# Substitutions in an antibody Fv against an archaeal RCK domain protein

The target is an RCK C-terminal domain-containing protein from a Candidatus Bathyarchaeota archaeon.

Target sequence: MVLRDIEPHPVLNLAIKAAEETVAQACVTEGSPLVGKTLKEARVQDNTGMWVQVIKRGGKTLRPKGDSRIQNGDVLIASGYSKGVESFKKLASPEQTCQIEE

Starting Fv, with VH and VL each numbered sequentially: VH: QVQLQQSGAEVKKPGESLKISCEASGYRFASFYIGWVRQMPGKGLEWMGIIDPKKLETRYSPPFQGQVTITADRSITTAYLEWSSLKASDTAMYYCARHLPYVILDFGDPWGQGTLVTVSS VL: DIQMTQSPDSLAVSLGERATINCESSQTLLEDDDENNYLAWYQQKPGQPPKLLISWSDDKASGVPDRFSGSGSGTSFTLTISSLQAEDVAVYYCQQDLDYHLTFGQGTRLEIK

This is the structural model for those sequences.
Amino acid sequence: MVLRDIEPHPVLNLAIKAAEETVAQACVTEGSPLVGKTLKEARVQDNTGMWVQVIKRGGKTLRPKGDSRIQNGDVLIASGYSKGVESFKKLASPEQTCQIEE
Amino acid sequence: QVQLQQSGAEVKKPGESLKISCEASGYRFASFYIGWVRQMPGKGLEWMGIIDPKKLETRYSPPFQGQVTITADRSITTAYLEWSSLKASDTAMYYCARHLPYVILDFGDPWGQGTLVTVSS
Amino acid sequence: DIQMTQSPDSLAVSLGERATINCESSQTLLEDDDENNYLAWYQQKPGQPPKLLISWSDDKASGVPDRFSGSGSGTSFTLTISSLQAEDVAVYYCQQDLDYHLTFGQGTRLEIK
Repeated sequence: MVLRDIEPHPVLNLAIKAAEETVAQACVTEGSPLVGKTLKEARVQDNTGMWVQVIKRGGKTLRPKGDSRIQNGDVLIASGYSKGVESFKKLASPEQTCQIEE
Repeated sequence: QVQLQQSGAEVKKPGESLKISCEASGYRFASFYIGWVRQMPGKGLEWMGIIDPKKLETRYSPPFQGQVTITADRSITTAYLEWSSLKASDTAMYYCARHLPYVILDFGDPWGQGTLVTVSS
Repeated sequence: DIQMTQSPDSLAVSLGERATINCESSQTLLEDDDENNYLAWYQQKPGQPPKLLISWSDDKASGVPDRFSGSGSGTSFTLTISSLQAEDVAVYYCQQDLDYHLTFGQGTRLEIK
């Protein structure tokens, strides 16, 4: 099919919106492959397209460094592409949804 | 590209109302906070307050509580700073800035270009 | 409120020389539990909005040249420009975010001698 005037394709528009920068929170549960790994080892960005910006632990805000170790019960705040949000949340809490106040 | 585009300069008289705008683009507007900073002529930076556009909840620095109103309209991805009655001491440059939610430490990335407000008789 | 005091108020430094700007807080900015200092540095060039240089007292923001470094802890912090360049002419601000009431230092004007 050939179009003479190109209008934004609906699927392309959805892909553009899915690539928009966003922020998400995810709690780390005991079954997560992240537990016990450093941020460098976990490769959250490589696996999800989300970049961990903050770790909240016990009500405190921690600066993430490459050698920062992820613990069960951590809340990870990450920014990145919106299409990565679901995989990011699944990585942190693979067996159950974690309720986090927005 | 993430941008914050502010409304143009304003020249007002004491007692007039004013609402200046900060239009965001290039990111999920509701996912980040927007803060406002005042800079009086020849003076430093003063944090005024911040809004969570998802919940439409605000937090003000104490000197500004009750002095200004910060609002947002998610449908046009725009935050606002509003005075019901301007004073000459409101003459200043006003900046909006995007903040990471849940933490205020990452202050201002990006910043808007600024809106100069001049209030004089 | 946490008061932030910078010194000096203005500084003139020759090109290629070291510039040092100090910031003192009225309360410690070191959080015991995470061992981080809740202190940031901003640069404001003439006619431009402020730009974040350093967060967490010593973590350079993306795109900030290597000549900029932050140091210090607790109540005393330093911004250092190791070899001053012409584009570094600006006003520099420190800012705390330990308390919910963000405050800035009064600013330090940096000029070429």

All structures here are computed, and the effect of each substitution is inferred from the modelled interface, not measured.

## Variant 1: VL D34A

Problem: What happens when VL D34, in CDR-L1, is trimmed to alanine?

Solution: The substitution is predicted to be helpful, and this variant becomes the incumbent, the design on which further changes are made. VL D34 rests against target L62, whereas alanine has no lasting contact. A carboxylate is a poor neighbour for a hydrophobic leucine, so removing it may relieve a mismatch.

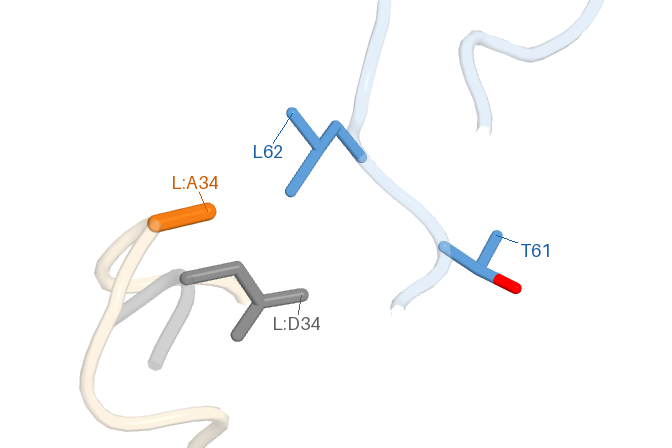
VL D34A is shown near target T61 and L62, with the old side chain gray, the new one orange and target residues blue. Here and below, any dashes link polar atoms that lie close in one sampled model; some don't hold up in repeat predictions, and the text doesn't count them.

## Variant 2: VH E57K and Y102L

Problem: How does a charge reversal in CDR-H2 fare alongside leucine in place of a CDR-H3 tyrosine?

Solution: The calculation disfavors the pair, and the incumbent stands. VH position 57 has no steady contact with either charge. VH Y102 lies against target Q25 and I77, but leucine keeps only I77. Losing the ring's reach is a plausible cost, though the two substitutions are not separated.

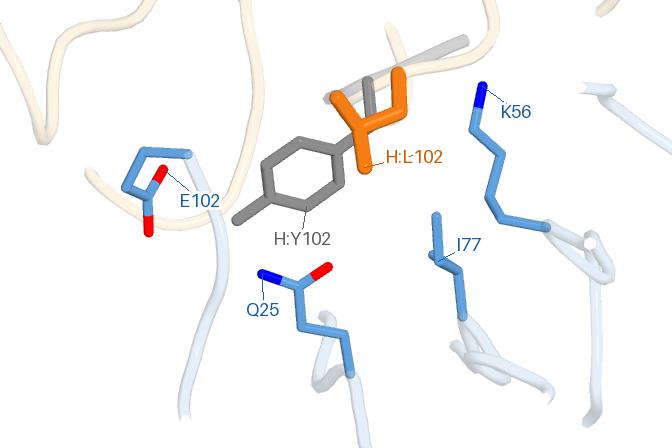
VH Y102L is shown with target Q25, K56, I77 and E102.

## Variant 3: VH R98M and L105F, VL D33N

Problem: What follows from removing two charges and enlarging a CDR-H3 leucine?

Solution: This set is predicted to be very harmful and is dropped. In the incumbent, VH R98 forms a salt bridge with target E21, VH L105 grazes target T61, and VL D33 has no steady partner. The variant cannot be placed reliably on the target. Methionine cannot form the salt bridge, which makes it one suspect.

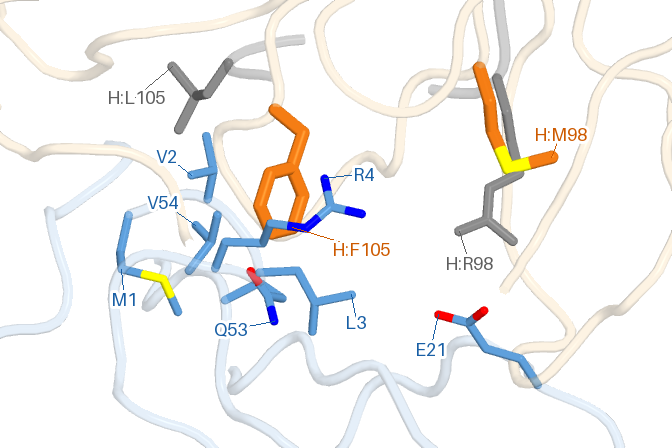
VH L105F and R98M are overlaid on the incumbent's pose, with target residues including E21, Q53 and V54.

## Variant 4: VH D106G, VL D59N

Problem: What is the effect of replacing aspartates in CDR-H3 and CDR-L2 with neutral residues?

Solution: The pair is predicted to be harmful, so neither is kept. VL D59 forms a salt bridge with target R63; asparagine still touches the arginine but lacks the charge. Losing that bridge without a replacement may matter. VH position 106 has no steady contact before or after, although glycine could loosen its loop.

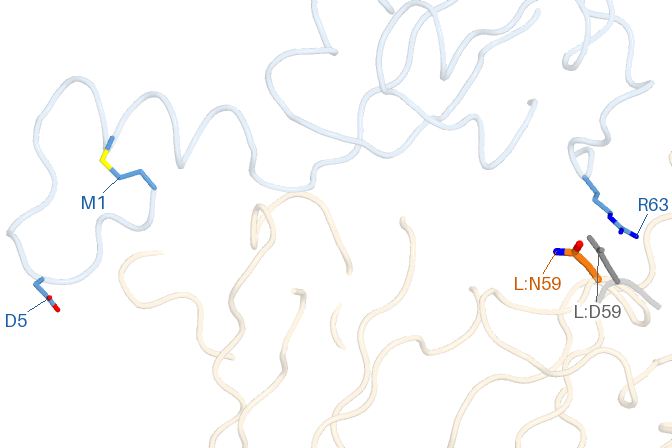
VL D59N appears with target M1, D5 and R63.

## Variant 5: VL N36D

Problem: Does a negative charge at VL position 36, in CDR-L1, make a difference?

Solution: It is predicted to be harmless but no real gain, and the incumbent stays. VL N36 only brushes target T61, L62 and R63. Aspartate lies against target R63 and forms salt bridges with it and K65, while VL Y38 gains packing against target T61. The charges are complementary, so the contacts do not explain the flat result.

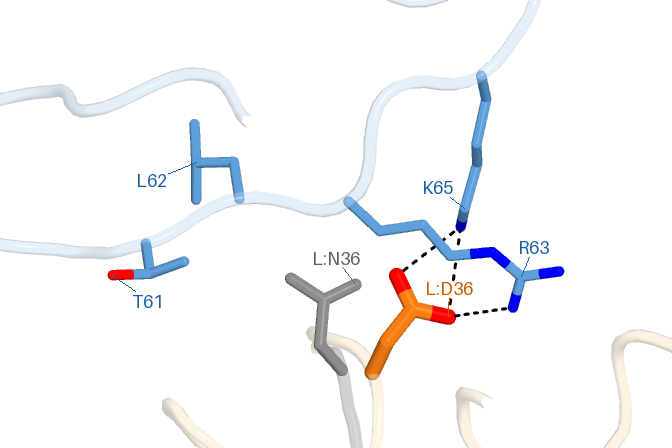
VL N36D is drawn beside target T61, L62, R63 and K65.

## Variant 6: VH P101I

Problem: How does isoleucine compare with proline at VH position 101, in CDR-H3?

Solution: Isoleucine is strongly disfavored by the calculation, and proline stays. VH P101 sits against target V23, and the variant has no dependable pose. Since isoleucine is also nonpolar, the position probably needs proline's compact ring or its restraint on the backbone.

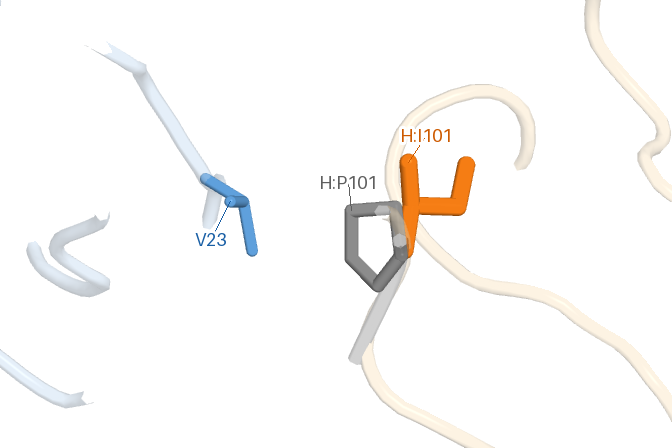
VH P101I is shown next to target V23.

## Variant 7: VH S31N and D106N, VL D59F

Problem: What do asparagines in CDR-H1 and CDR-H3 do together with a phenylalanine in CDR-L2?

Solution: They are predicted to be harmful, leaving the incumbent in place. VH N31 keeps serine's hydrogen bond to target T22 but loses the packing. VL F59 touches target R63 without the salt bridge, and VH position 106 still has no steady partner. VH L100 also loses contact with target Q53. Any of these losses could contribute.

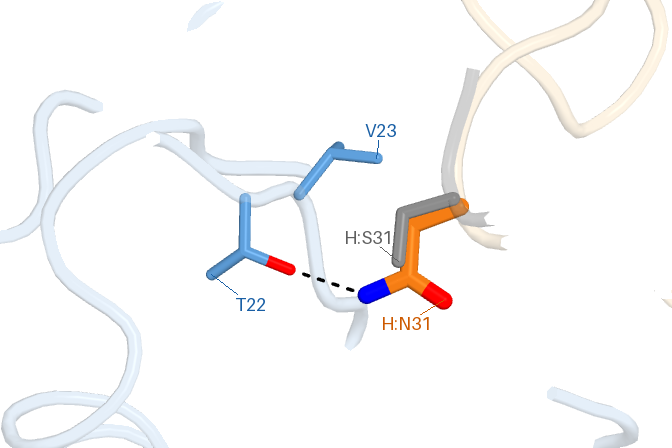
VH S31N appears with target T22 and V23.

## Variant 8: VH Y102D

Problem: What happens when aspartate replaces VH Y102 in CDR-H3?

Solution: The calculation disfavors it, so tyrosine remains. The ring covers target Q25 and I77, while the aspartate variant's placement is uncertain. A short, charged side chain is probably a poor substitute for a broad aromatic surface beside isoleucine.

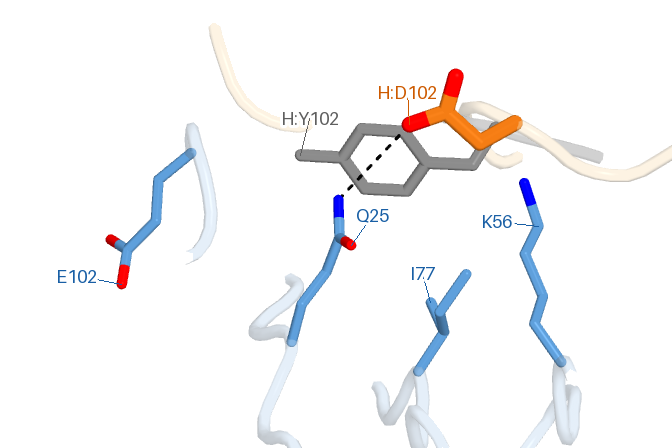
VH Y102D is drawn with target Q25, K56, I77 and E102.

## Variant 9: VH R28Y, VL D33Q and N36W

Problem: How does the Fv respond to new aromatics in CDR-H1 and CDR-L1, plus a glutamine?

Solution: The combination is predicted to be very harmful and is discarded. VH R28 lies along target E20 and T22, forms a salt bridge with E20 and shares a backbone hydrogen bond with E21. VL D33 and N36 have at most marginal contact. No reliable pose emerges for the variant; the lost charge and tryptophan's bulk are both possible causes.

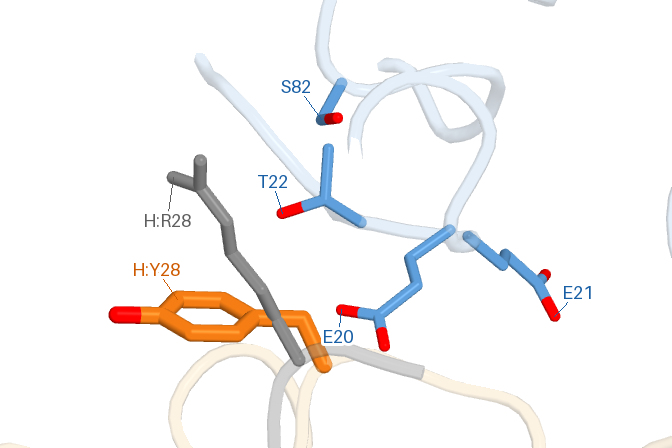
VH R28Y is shown with target E20, E21, T22 and S82.

## Variant 10: VL N36D and D59R

Problem: What if VL N36D is paired with a charge reversal in CDR-L2?

Solution: The pair is favored by the calculation, and both substitutions join VL A34 in the new incumbent. VL D36 turns a glancing contact into salt bridges with target R63 and K65. VL position 59 gives up its own bridge to target R63, the new arginine only skimming that residue and Q53. VH K55 gains a hydrogen bond to the backbone of target E102.

Because VL N36D alone changes little, the gain appears to need VL D59R, by itself or in combination. VL D36 may take over as a partner for target R63, making the old aspartate dispensable.

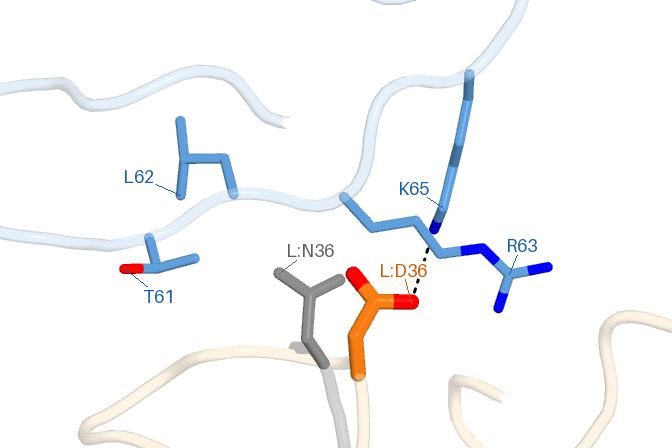
VL N36D appears among target T61, L62, R63 and K65.

## Variant 11: VH V103I, VL D58G

Problem: What comes of lengthening a CDR-H3 valine while removing a CDR-L2 side chain?

Solution: The calculation strongly disfavors this variant, and the incumbent holds. VH V103 nestles against target V54, and VL D58 forms a salt bridge with target R63. The variant has no trustworthy pose. Glycine cannot supply the bridge and isoleucine might crowd its neighbours, but neither effect is isolated.

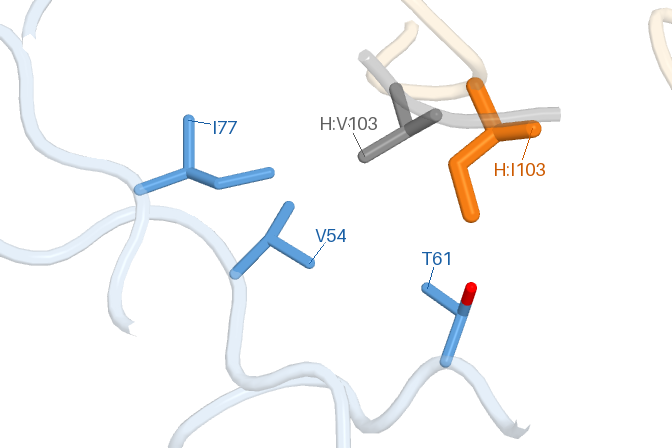
VH V103I is drawn with target V54, T61 and I77.

## Variant 12: VH G26H, VL E31H and D58Y

Problem: How do histidines in CDR-H1 and CDR-L1 fare with a tyrosine in CDR-L2?

Solution: They are predicted to be very harmful, and none is retained. VH G26 only grazes target E20 and E21, as VL E31 does target K60 and T61. The firmest contact at stake is again the salt bridge from VL D58 to target R63. Its loss is a likely contributor, though the variant's pose is too uncertain to inspect.

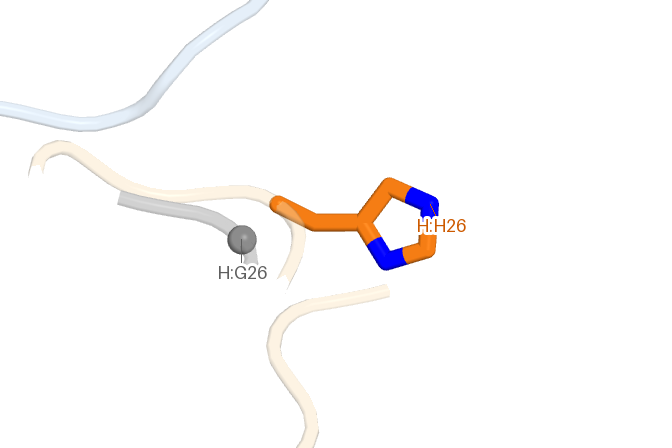
VH G26H is shown with no target residue near enough to draw.

## Variant 13: VH F32I and R98K

Problem: What happens when a CDR-H1 residue stays hydrophobic and a CDR-H3 residue stays basic, but both change shape?

Solution: The pair is strongly disfavored and set aside. VH F32 covers target E21, T22 and V23, and VH R98 forms a salt bridge with that same glutamate. Neither replacement keeps a steady contact, and the Fv shifts. Hydrogen bonds from VH K55 to target E102 and VL W56 to target R63 disappear, as does VH Y102's contact with target V23. Shape seems to matter at one or both positions.

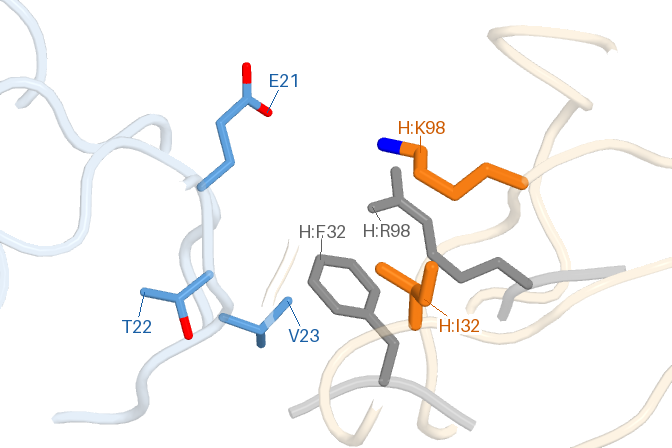
VH F32I and R98K appear with target E21, T22 and V23.

## Variant 14: VH Y27H and Y102M

Problem: What is the effect of exchanging tyrosines in CDR-H1 and CDR-H3 for histidine and methionine?

Solution: The exchange is predicted to be harmful, so both tyrosines stay. VH H27 still touches target E21. VH M102 preserves packing with target V23, Q25 and I77 but loses a backbone hydrogen bond with target K56.

Elsewhere, VH V2 and G26 gain contacts with target E21, and VL D33 with target T61. However, VH R28 loses its hydrogen bond to target S82, and VH K54 and K55 lose their polar links to target E102. These losses may outweigh the gains.

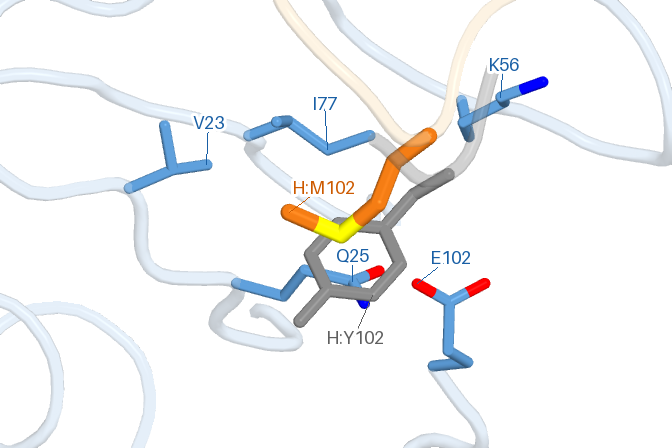
VH Y102M is shown with target V23, Q25, K56, I77 and E102.

## Variant 15: VH P101V, VL Y38F and D58V

Problem: How do nonpolar replacements in CDR-H3, CDR-L1 and CDR-L2 fare together?

Solution: The calculation strongly disfavors them, and the incumbent is unchanged. VH P101 touches target V23, VL Y38 hydrogen-bonds to the backbone of target T61, and VL D58 pairs with target R63. The variant, which finds no reliable placement, lacks the ring, hydroxyl and charge behind those respective contacts. Any of them could matter.

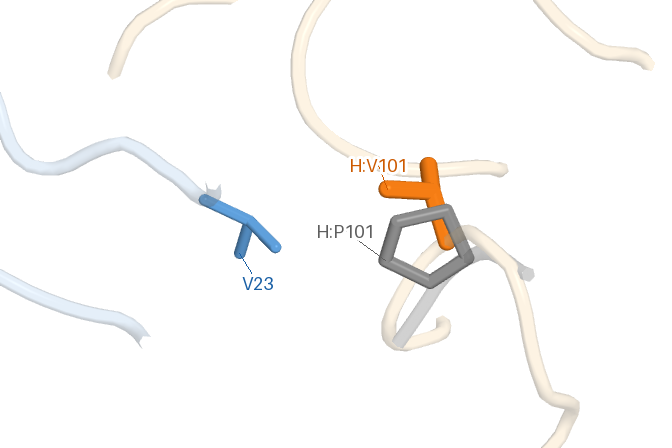
VH P101V is drawn beside target V23.

## Variant 16: VH V103W, VL D36Y

Problem: What happens when large aromatics replace small residues in CDR-H3 and CDR-L1?

Solution: The substitutions are predicted to be very harmful and are not adopted. VH W103 loses valine's contact with target V54, which VH I104 takes up as the pose shifts. VL Y36 touches target R63 and K65 but forms no salt bridges. Polar links from VH to target S82 and E102 also vanish. The added bulk may push the Fv out of register.

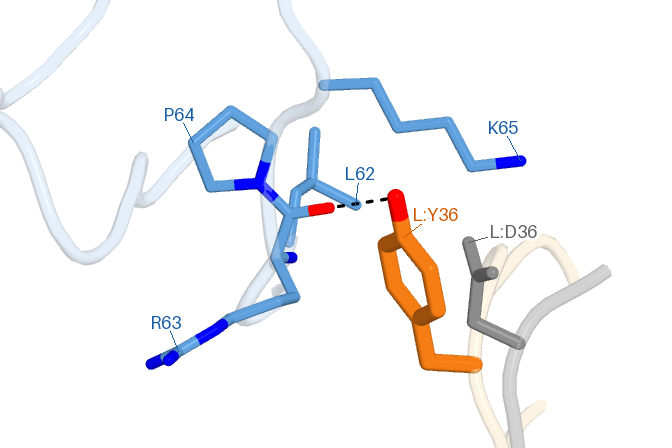
VL D36Y appears with target L62, R63, P64 and K65.

## Variant 17: VH H99K, VL D32E and A34N

Problem: What does a lysine in CDR-H3 do alongside glutamate and asparagine in CDR-L1?

Solution: The set is predicted to be helpful, and all three enter the incumbent. Unlike alanine, VL N34 rests against target L62, restoring the original aspartate's contact without its charge. VL E32 loses a backbone hydrogen bond with target K60, and VH position 99 has no steady contact either way.

Nearby, VH V103 gains packing with target K56 and T61, and VL E31 gains a salt bridge with target K60. VH Y102 leaves target V23, and VL W56 loses its hydrogen bond with target R63. The loops may settle into a better fit, but no single substitution can be credited.

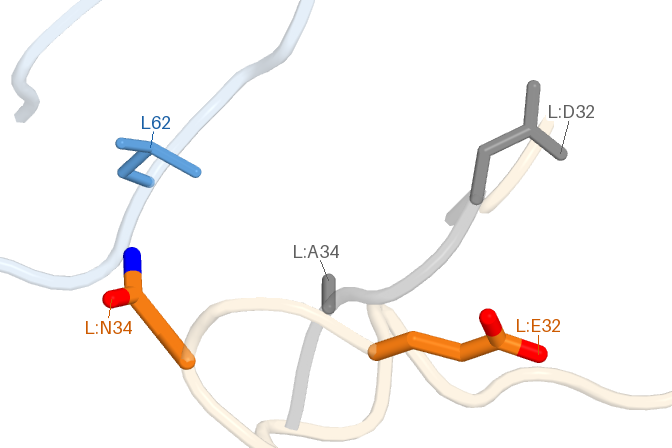
VL A34N and D32E are shown with target L62, the previous binder overlaid on the new pose.

## Variant 18: VH L100Q

Problem: How does polar glutamine compare with leucine at VH position 100, in CDR-H3?

Solution: Glutamine is strongly disfavored by the calculation, and leucine stays. VH L100 fits against target V23, Q53 and I77, whereas glutamine merely brushes target V23 and S79. VH S31 loses packing with target T22, and VH Y102 loses contacts with target K56 and E102, although VH K54 gains a hydrogen bond to the latter's backbone. An amide probably suits this largely hydrophobic patch poorly, unsettling its neighbours.

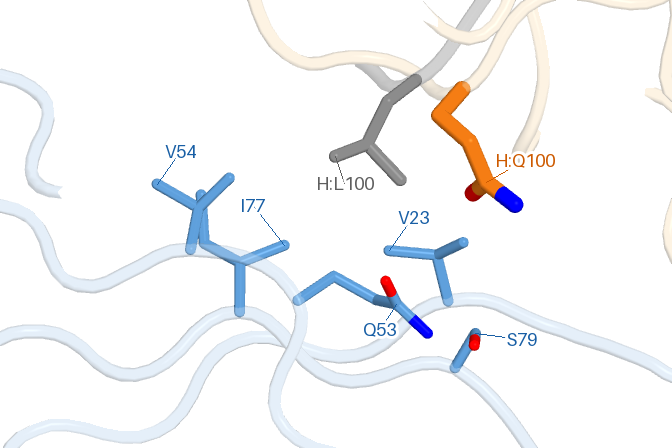
VH L100Q is drawn with target V23, Q53, V54, I77 and S79.

## The final design

The best design is variant 17, which differs from the start by VH H99K and VL D32E, D34N, N36D and D59R. The calculation strongly favors it over the starting Fv, and its interface is predicted with moderate confidence.

Final sequence: VH: QVQLQQSGAEVKKPGESLKISCEASGYRFASFYIGWVRQMPGKGLEWMGIIDPKKLETRYSPPFQGQVTITADRSITTAYLEWSSLKASDTAMYYCARKLPYVILDFGDPWGQGTLVTVSS VL: DIQMTQSPDSLAVSLGERATINCESSQTLLEEDNEDNYLAWYQQKPGQPPKLLISWSDRKASGVPDRFSGSGSGTSFTLTISSLQAEDVAVYYCQQDLDYHLTFGQGTRLEIK

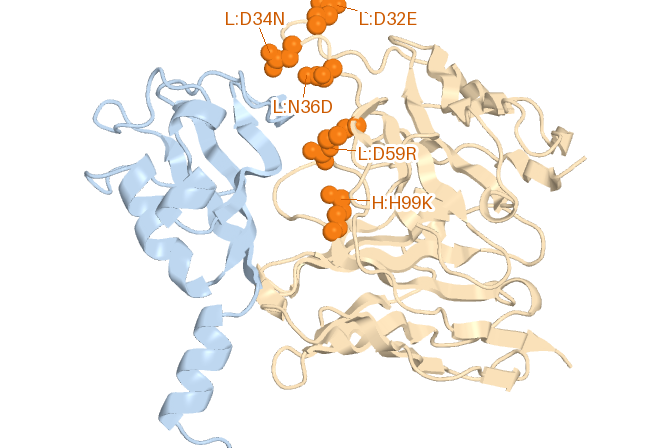
The whole final complex shows the target in pale blue, the Fv in pale orange and side chains that differ from the start as orange spheres.

## What this target wants from a binder

The predictions favor a nonpolar CDR-H3 over target V23, V54 and I77. Single substitutions support leucine at VH 100, proline at VH 101 and tyrosine at VH 102. Support for a small valine at VH 103 comes only from combined changes.

On either side, they favor complementary charge. Around acidic target E21, the preferred design keeps VH R98 for a salt bridge, VH F32 for aromatic packing, and VH R28 and S31 for hydrogen bonds. Basic target R63 is met by VL D36 and D58, target K65 by VL D36, and target K60 by VL E31 and D33. A neutral residue at VL 34 seems to suit target L62, and VL Y38 offers a hydroxyl to the backbone of target T61. Most of these flanking preferences rest on contacts and grouped substitutions.

The predictions argue against putting polar replacements in the CDR-H3 core, placing bulky aromatics at VH 103 or VL 36, and giving up the salt bridges of VH R98 or VL D58.